# Exploring a nanobody's interface with ribosomal protein uS10

A stretch of helix and the loop that follows it form the surface this nanobody covers on uS10, a small ribosomal subunit protein from Candidatus Karelsulcia muelleri. The patch offers hydrophobic side chains, polar groups and exposed backbone.

The target sequence: MLNYKIKIKAFDGFVLNISVIQIMNYISKNNIKGNGPIHLPTKKKIYTILRSPHVHKKSREQFKLYIHQRFFFVYNVKYNVLKKIYIPSCVKLEITKIC

The starting nanobody: QVQLVESGGSLVQPGGSLRLSCAASGRTSNLDTMGWFRQAPGKEREFVAAINEDGGRTNYADSAKGRFTLSRDNTKNTVYLQMNSLKPDDTAVYYCAAQWFNLTEFLDQYFSYWGQGTQVTVSS

Modelled complex:
């Protein structure tokens, strides 16, 4: 049994909040000790798309993506228990061992 | 498999004091967070105070700071809310809440266990 950091990321803050609740329910059900949820600053990424030349006019378009993040510390738990956490597929889950 | 039972709710005059208690029973050895919420008629349930295991960290809502004191008796698995300088605005049903996990945010949906509530009325 080891200690882990559970980090979740999503482009949609609402979906991320749903995932936080799902993890809290799982933690409670499995009597897992830990700390959280801890809020990380939202990251902004800007993507520029060039449109194909056409008869009329060229333009640039920019898209902003916001990455919402949360993490939990969990203690004295087996990795196989953490692997069974279910969250929506649009939410990225990262589990990292901590010493 | 955890039960929370509140007691101590009463009618008091403004400026008075009241001590609420919440006893946990069942599988209680690892309740890392215990605290209090309240709900006044026609309002949403709001956070009042929470204490983590060891009794070292307490957190209070702004409305409670300086007037309310939360303490925990680990030998009885019981938390106490000492409420001083009570105001009519403190009138509400007070709910005990608990979680296995050491919470850093105190939203009501993060607590897994709830008592049935105890009525506190502050009225002249």
């Amino acid at each position: 049994m080891l200690n882990y950091k559970i980090k979740i990321k999503a482009f949609d803050g609402f979906v991320l909040n749903i995932s936080v609740i799902q993890i809290m329910n799982y933690i409670s059900k499995n009597n897992i000790k830990g700390n959280g949820p801890i809020h990380l600053p939202t990251k902004k990424k800007i993507y520029t798309i060039l449109r194909s030349p056409h008869v009329h006019k060229k333009s640039r378009e920019q898209f902003k993506l916001y990455i919402h993040q949360r993490f939990f510390f969990v203690y004295n738990v087996k990795y196989n228990v953490l692997k069974k956490i279910y969250i929506p597929s649009c939410v990225k889950l990262e589990i990292t061992k901590i010493c | 498999q955890v039960q929370l039972v509140e007691s101590g709710g009463s009618l008091v005059q403004p400026g008075g004091s009241l001590r609420l208690s919440c006893a946990a029973s069942g599988r209680t050895s690892n309740l890392d967070t215990m605290g209090w919420f309240r709900q006044a008629p026609g309002k949403e349930r709001e956070f009042v105070a929470a204490i983590n295991e060891d009794g070292g960290r307490t957190n209070y809502a702004d409305s409670a700071k300086g007037r309310f004191t939360l303490s925990r008796d680990n030998t009885k698995n019981t938390v106490y809310l000492q409420m001083n300088s009570l105001k009519p605005d403190d009138t509400a049903v007070y709910y005990c809440a608990a979680q296995w996990f050491n919470l850093t945010e105190f939203l009501d949906q993060y607590f897994s266990y709830w008592g049935q509530g105890t009525q506190v009325t502050v009225s002249s």

Both the structures and the verdicts on binding are computed, not measured. Residues are numbered sequentially along each chain, with no antibody scheme.

The starting design, our first lead, binds in the model mainly through CDR3, with help from CDR1. Each variant is built on the current lead and compared with it.

## N102Y

In CDR3, N102 forms backbone hydrogen bonds with target G34 and G36 and also bonds to target N35. Is predicted binding stronger or weaker with tyrosine here?

Weaker. The variant cannot be placed reliably on the target and is dropped. A bulky ring may fit poorly where the two backbones run so close.

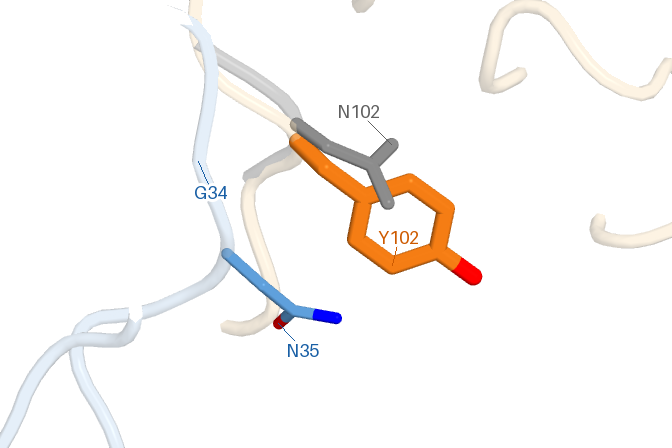
N102Y beside target G34 and N35, with the old side chain gray, the new one orange and target residues blue. Dashes in these pictures mark polar contacts in a single prediction; the description keeps to bonds found in a majority of the models.

## T104L

Further along CDR3, T104 hydrogen bonds to the backbone of target G36 and P37. What happens to binding when the nanobody carries T104L?

It probably stays level, so threonine remains. Leucine gives up those bonds and rests against target G36 and I38, while binder Q99 gains a hydrogen bond to target S28. The gains may simply offset the losses.

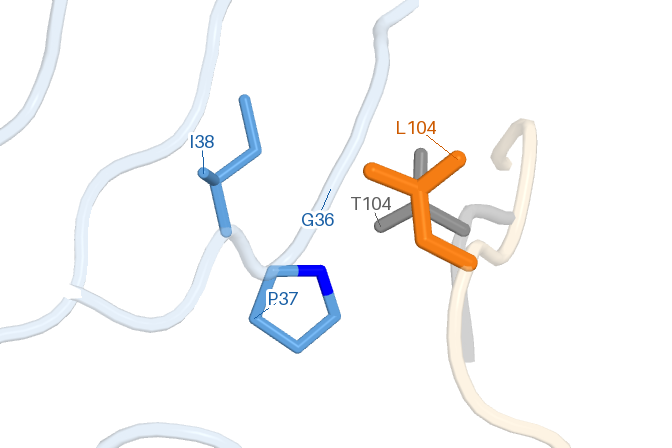
T104L with target G36, P37 and I38.

## W100N/N102P/T104Y

CDR3's W100 touches and hydrogen bonds to target N31, while binder N102 and T104 hold the target loop's backbone. Is modelled binding worse or better with all three replaced?

Worse, with no convincing bound arrangement, and the current lead stands. Proline is a plausible culprit because it lacks the amide hydrogen used in backbone pairing, but this variant does not isolate it.

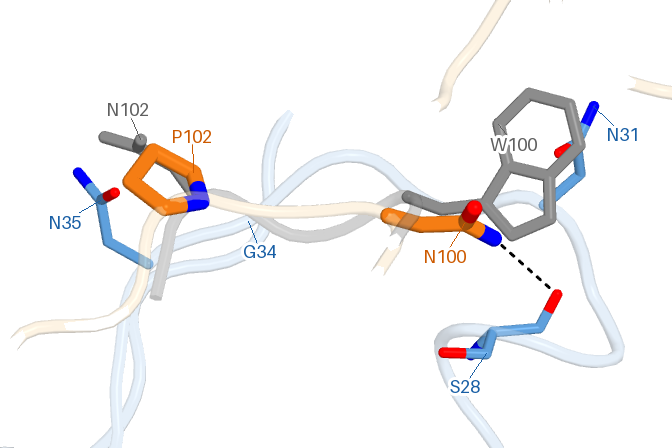
W100N and N102P with target S28, N31, G34 and N35.

## S112A

Near the end of CDR3, S112 hydrogen bonds to S28 on the target helix. Should we expect alanine to boost binding?

Yes, a boost is likely, and this variant becomes the current lead. Alanine only grazes target S28, which now bonds to binder Q99. Removing the serine hydroxyl may free S28 for a better-placed partner.

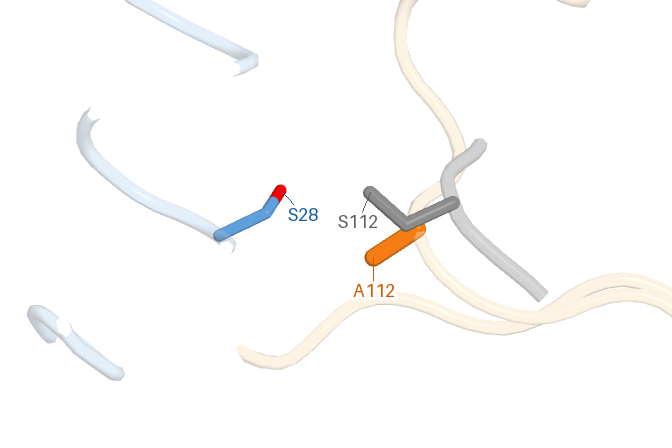
S112A next to target S28.

## W100N/N102T/T104Y

This combination replaces binder W100, the partner of target N31, along with the backbone-pairing N102 and T104. Which word fits its predicted binding, stronger or weaker?

Stronger, by a wide margin, and all three substitutions join S112A in the current lead. Binder N100 lies against target S28 and bonds to the backbone of I32 and G34. Binder T102 keeps the pairing with target G34 and G36, while Y104 bonds to target N35 and covers N35, G36 and I38. In CDR2, E53 gains a salt bridge to target K33, and CDR1 makes new contacts with target N31.

CDR3 seems to follow the target loop more closely now. The contrast with the earlier triple points to proline as the problem there, although S112A also differs between them. No single substitution can claim the gain.

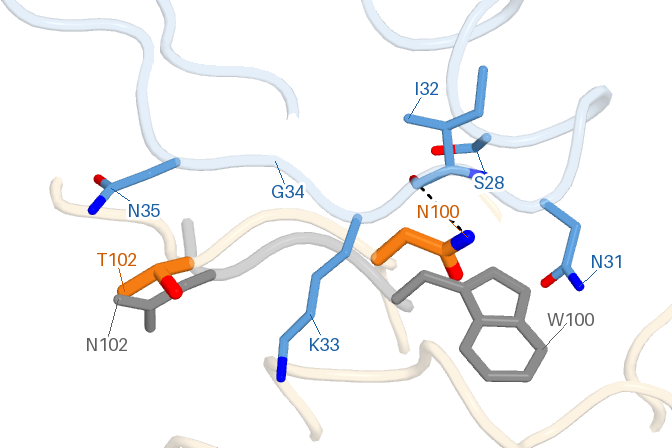
W100N and N102T with target S28 and N31 through N35.

## Y110R

CDR3's Y110 lies across target V20, I21, M24 and P37. What does Y110R do to binding?

Binding probably deteriorates sharply, so tyrosine stays. No dependable model of the complex emerges. A flexible, charged side chain is presumably a poor cover for this hydrophobic patch.

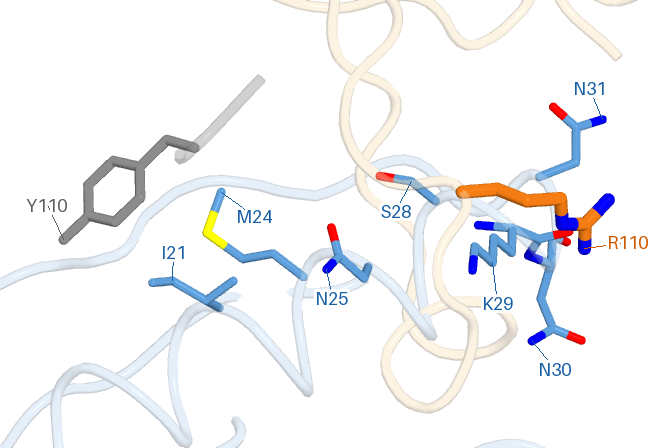
Y110R laid onto the earlier design's pose, with target I21, M24, N25 and S28.

## Y104R

Binder Y104 contacts target N35, G36 and I38, with a hydrogen bond to N35. Is binding predicted to be worse or better with arginine?

Far worse, and the variant, whose position on the target is uncertain, is discarded. Threonine, leucine and tyrosine are all accommodated here, which suggests that charge is unwelcome beside target I38.

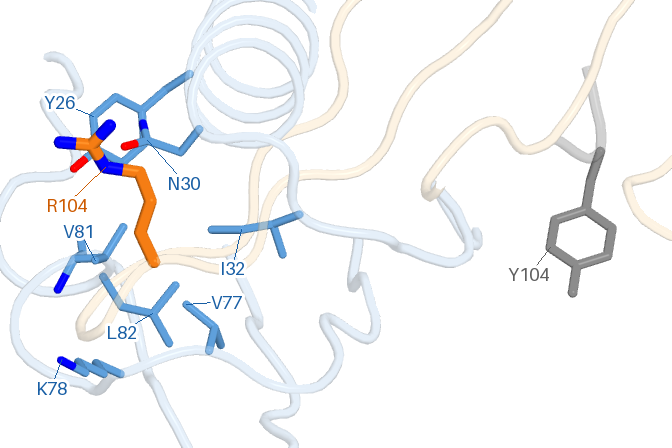
Y104R overlaid on the earlier design's pose, with target Y26, I32, V77 and V81.

## L103H

CDR3's L103 only brushes target M24, G36 and P37. Should we expect histidine to boost binding?

No, expect a steep decline, so leucine is kept. Histidine settles against target M24, but packing is lost between binder Q99 and target M24, binder Y104 and target N35, and binder E105 and target H39. New contacts with target S28 and K29 do not appear to compensate. Leucine may help shape CDR3, which would make it matter despite so little direct contact.

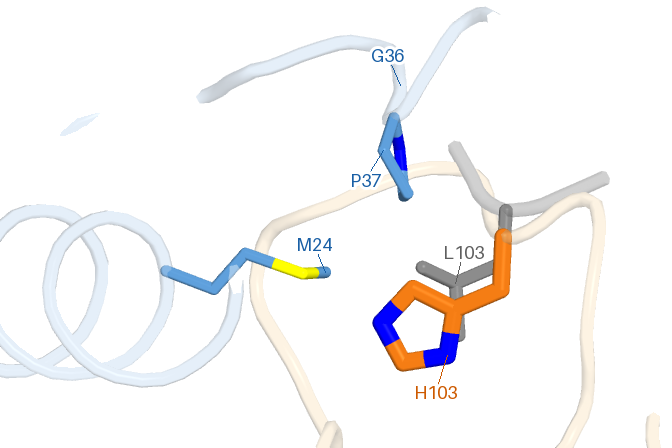
L103H with target M24, G36 and P37.

## S29E/F101L/Y104D

CDR1's S29 skims target N31. In CDR3, F101 nestles among target M24, I27, G34, N35, G36 and F72, and Y104 lies along the target loop. Is predicted binding stronger or weaker after these three substitutions?

Much weaker, with no trustworthy pose, and none is retained. A smaller hydrophobic anchor or either new negative charge could be responsible.

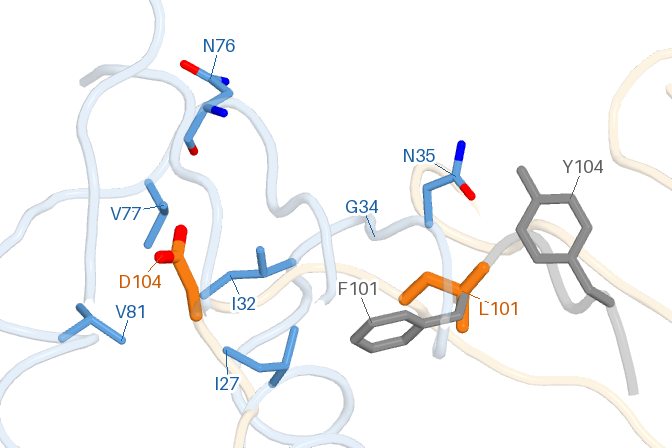
F101L and Y104D laid onto the earlier design's pose, with target I27, I32, G34 and N35.

## Q99H

At the start of CDR3, Q99 touches target M24 and hydrogen bonds to target S28. What happens to binding with histidine in its place?

It probably deteriorates, and the current lead is unchanged. Histidine touches both target residues and bonds to the backbone of M24, but no longer bonds to S28. Binder N100 also loses its backbone pairing with target G34, so the rigid ring may be nudging its neighbor out of place.

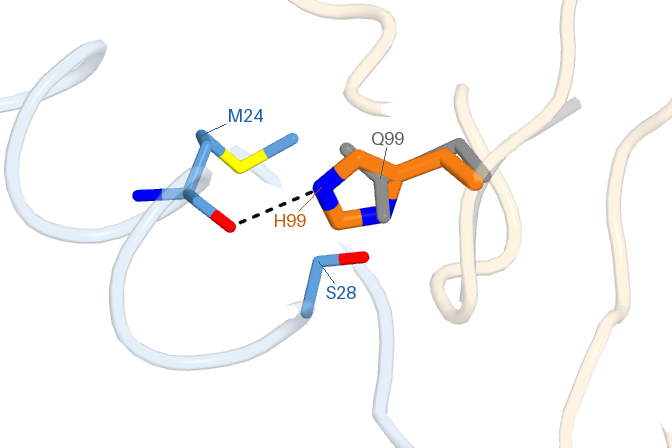
Q99H with target M24 and S28.

## Y110F

This substitution removes only the hydroxyl from binder Y110, which covers target V20, I21, M24 and P37. Is modelled binding worse or better?

Far worse. The complex is no longer predicted with confidence, and tyrosine stays. An aromatic ring alone is apparently insufficient, though the contacts show no hydrogen bond to the target that would explain why.

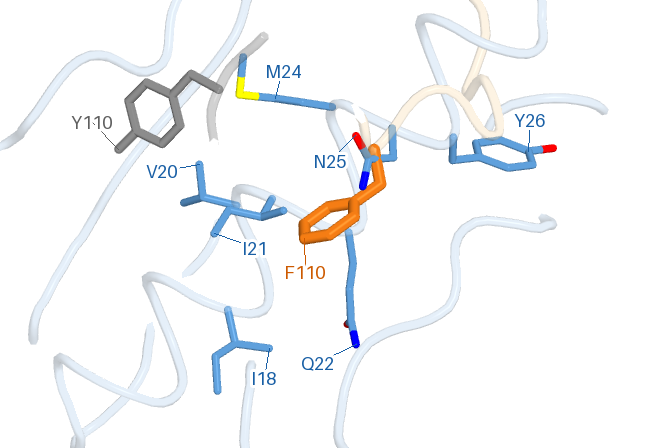
Y110F overlaid on the earlier design's pose, with target V20, I21 and M24.

## T102V

Binder T102 pairs with the backbone of target G34 and G36 and leans on N35. Should we expect a boost from valine?

No, expect no change, so threonine is retained. The similarly shaped valine makes the same contacts, although some packing on target M24 and K33 is lost elsewhere. Backbone pairing and compact size seem to matter more here than the hydroxyl.

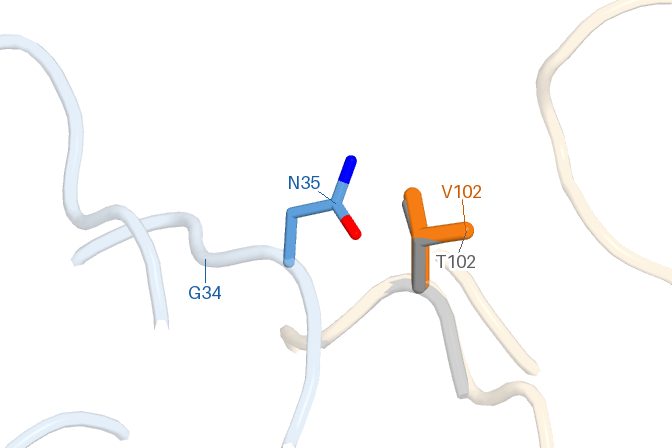
T102V with target G34 and N35.

## Q109Y

CDR3's Q109 rests against I21 on the target helix. Is predicted binding stronger or weaker with tyrosine?

Much weaker. The variant finds no reliable placement and is set aside. The ring may be too bulky here, but the contacts do not settle the cause.

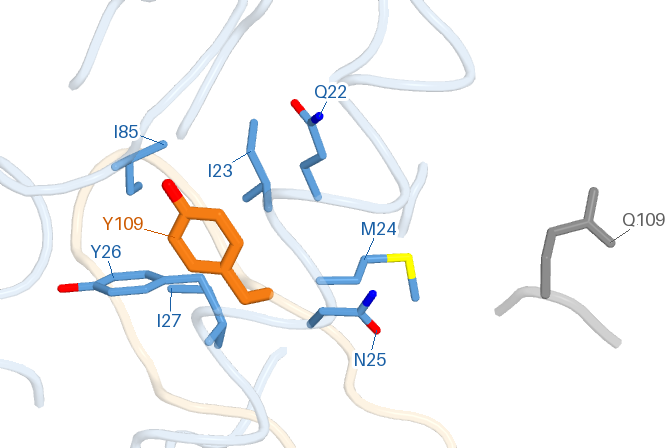
Q109Y laid onto the earlier design's pose, with target Q22 through I27.

## F101L

Here binder F101, which sits between target M24, I27, F72 and the loop from G34 to G36, is changed alone. What happens to binding with leucine?

It probably deteriorates severely, with no credible pose, so phenylalanine stays. Leucine is likely too small to fill the space the ring occupies. This substitution alone could account for the decline of S29E/F101L/Y104D, though that does not clear the other two.

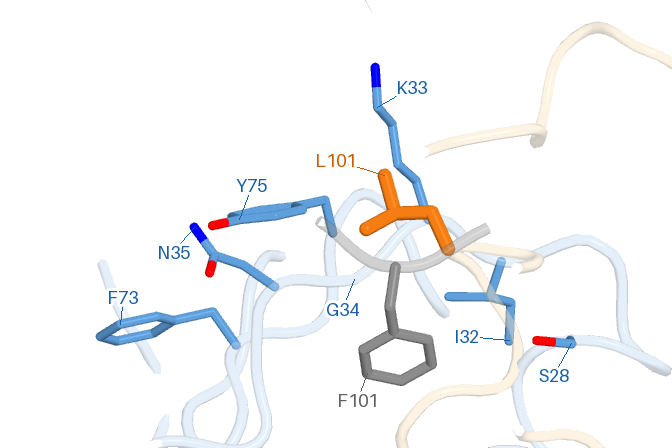
F101L overlaid on the earlier design's pose, with target S28 and I32 through N35.

## Q99T

Binder Q99, in contact with target M24 and bonded to S28, is now shortened to threonine. Is binding predicted to be worse or better?

Better, and Q99T enters the current lead. Threonine lets go of target M24 but keeps the bond to S28. Binder N100 gains hydrogen bonds with that same serine, and binder Y113 meets target K29. A shorter polar side chain may let CDR3 sit more snugly against the end of the helix.

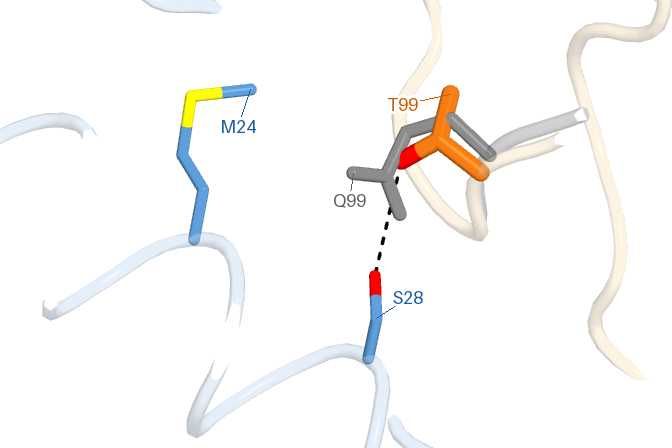
Q99T with target M24 and S28.

## E105S

CDR3's E105 touches and hydrogen bonds to target H39. Should we expect serine to boost binding?

No, expect about the same, and glutamate stays. Serine makes no lasting contact with the target, suggesting that the H39 interaction contributes little, as is common for polar contacts at an interface's rim.

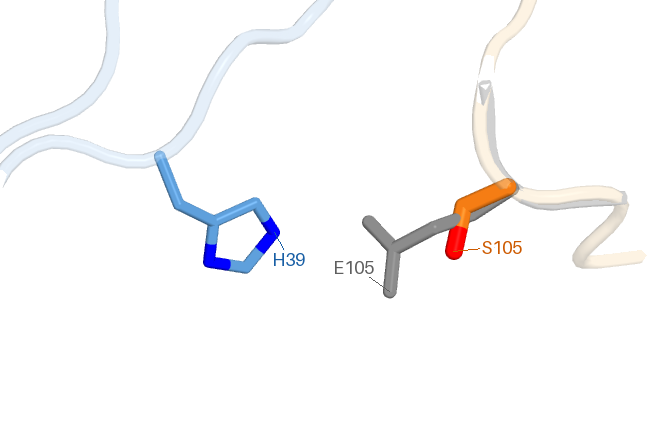
E105S with target H39.

## The design with Q99T/W100N/N102T/T104Y/S112A

The best design overall carries these five CDR3 substitutions. Its interface is confidently modelled, and it is predicted to bind far better than the starting nanobody.

Its sequence: QVQLVESGGSLVQPGGSLRLSCAASGRTSNLDTMGWFRQAPGKEREFVAAINEDGGRTNYADSAKGRFTLSRDNTKNTVYLQMNSLKPDDTAVYYCAATNFTLYEFLDQYFAYWGQGTQVTVSS

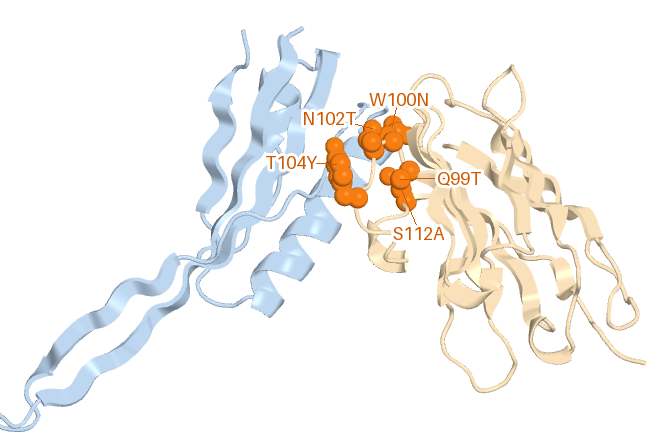
The whole final complex, with the target pale blue, the binder pale orange and side chains that differ from the start as orange spheres.

## What this target wants from a binder

The predictions favor aromatic cover for the target's hydrophobic surface: phenylalanine at binder position 101, between helix and loop, and specifically tyrosine at 110, over target I21, M24 and P37.

Along the target loop, they favor backbone pairing through a compact residue at binder position 102, either threonine or valine, in combination with N100 and Y104. Near target S28, small side chains do best, with threonine at binder position 99 and alanine at 112. Binder D32 and E53 supply acidic partners for target K33, while E105 appears replaceable.

The models argue against tyrosine, and probably proline, at binder position 102, histidine at 99 or 103, arginine at 104 and tyrosine at 109. They also warn against seemingly mild changes to the aromatic anchors, since F101L and Y110F each bring a large predicted loss.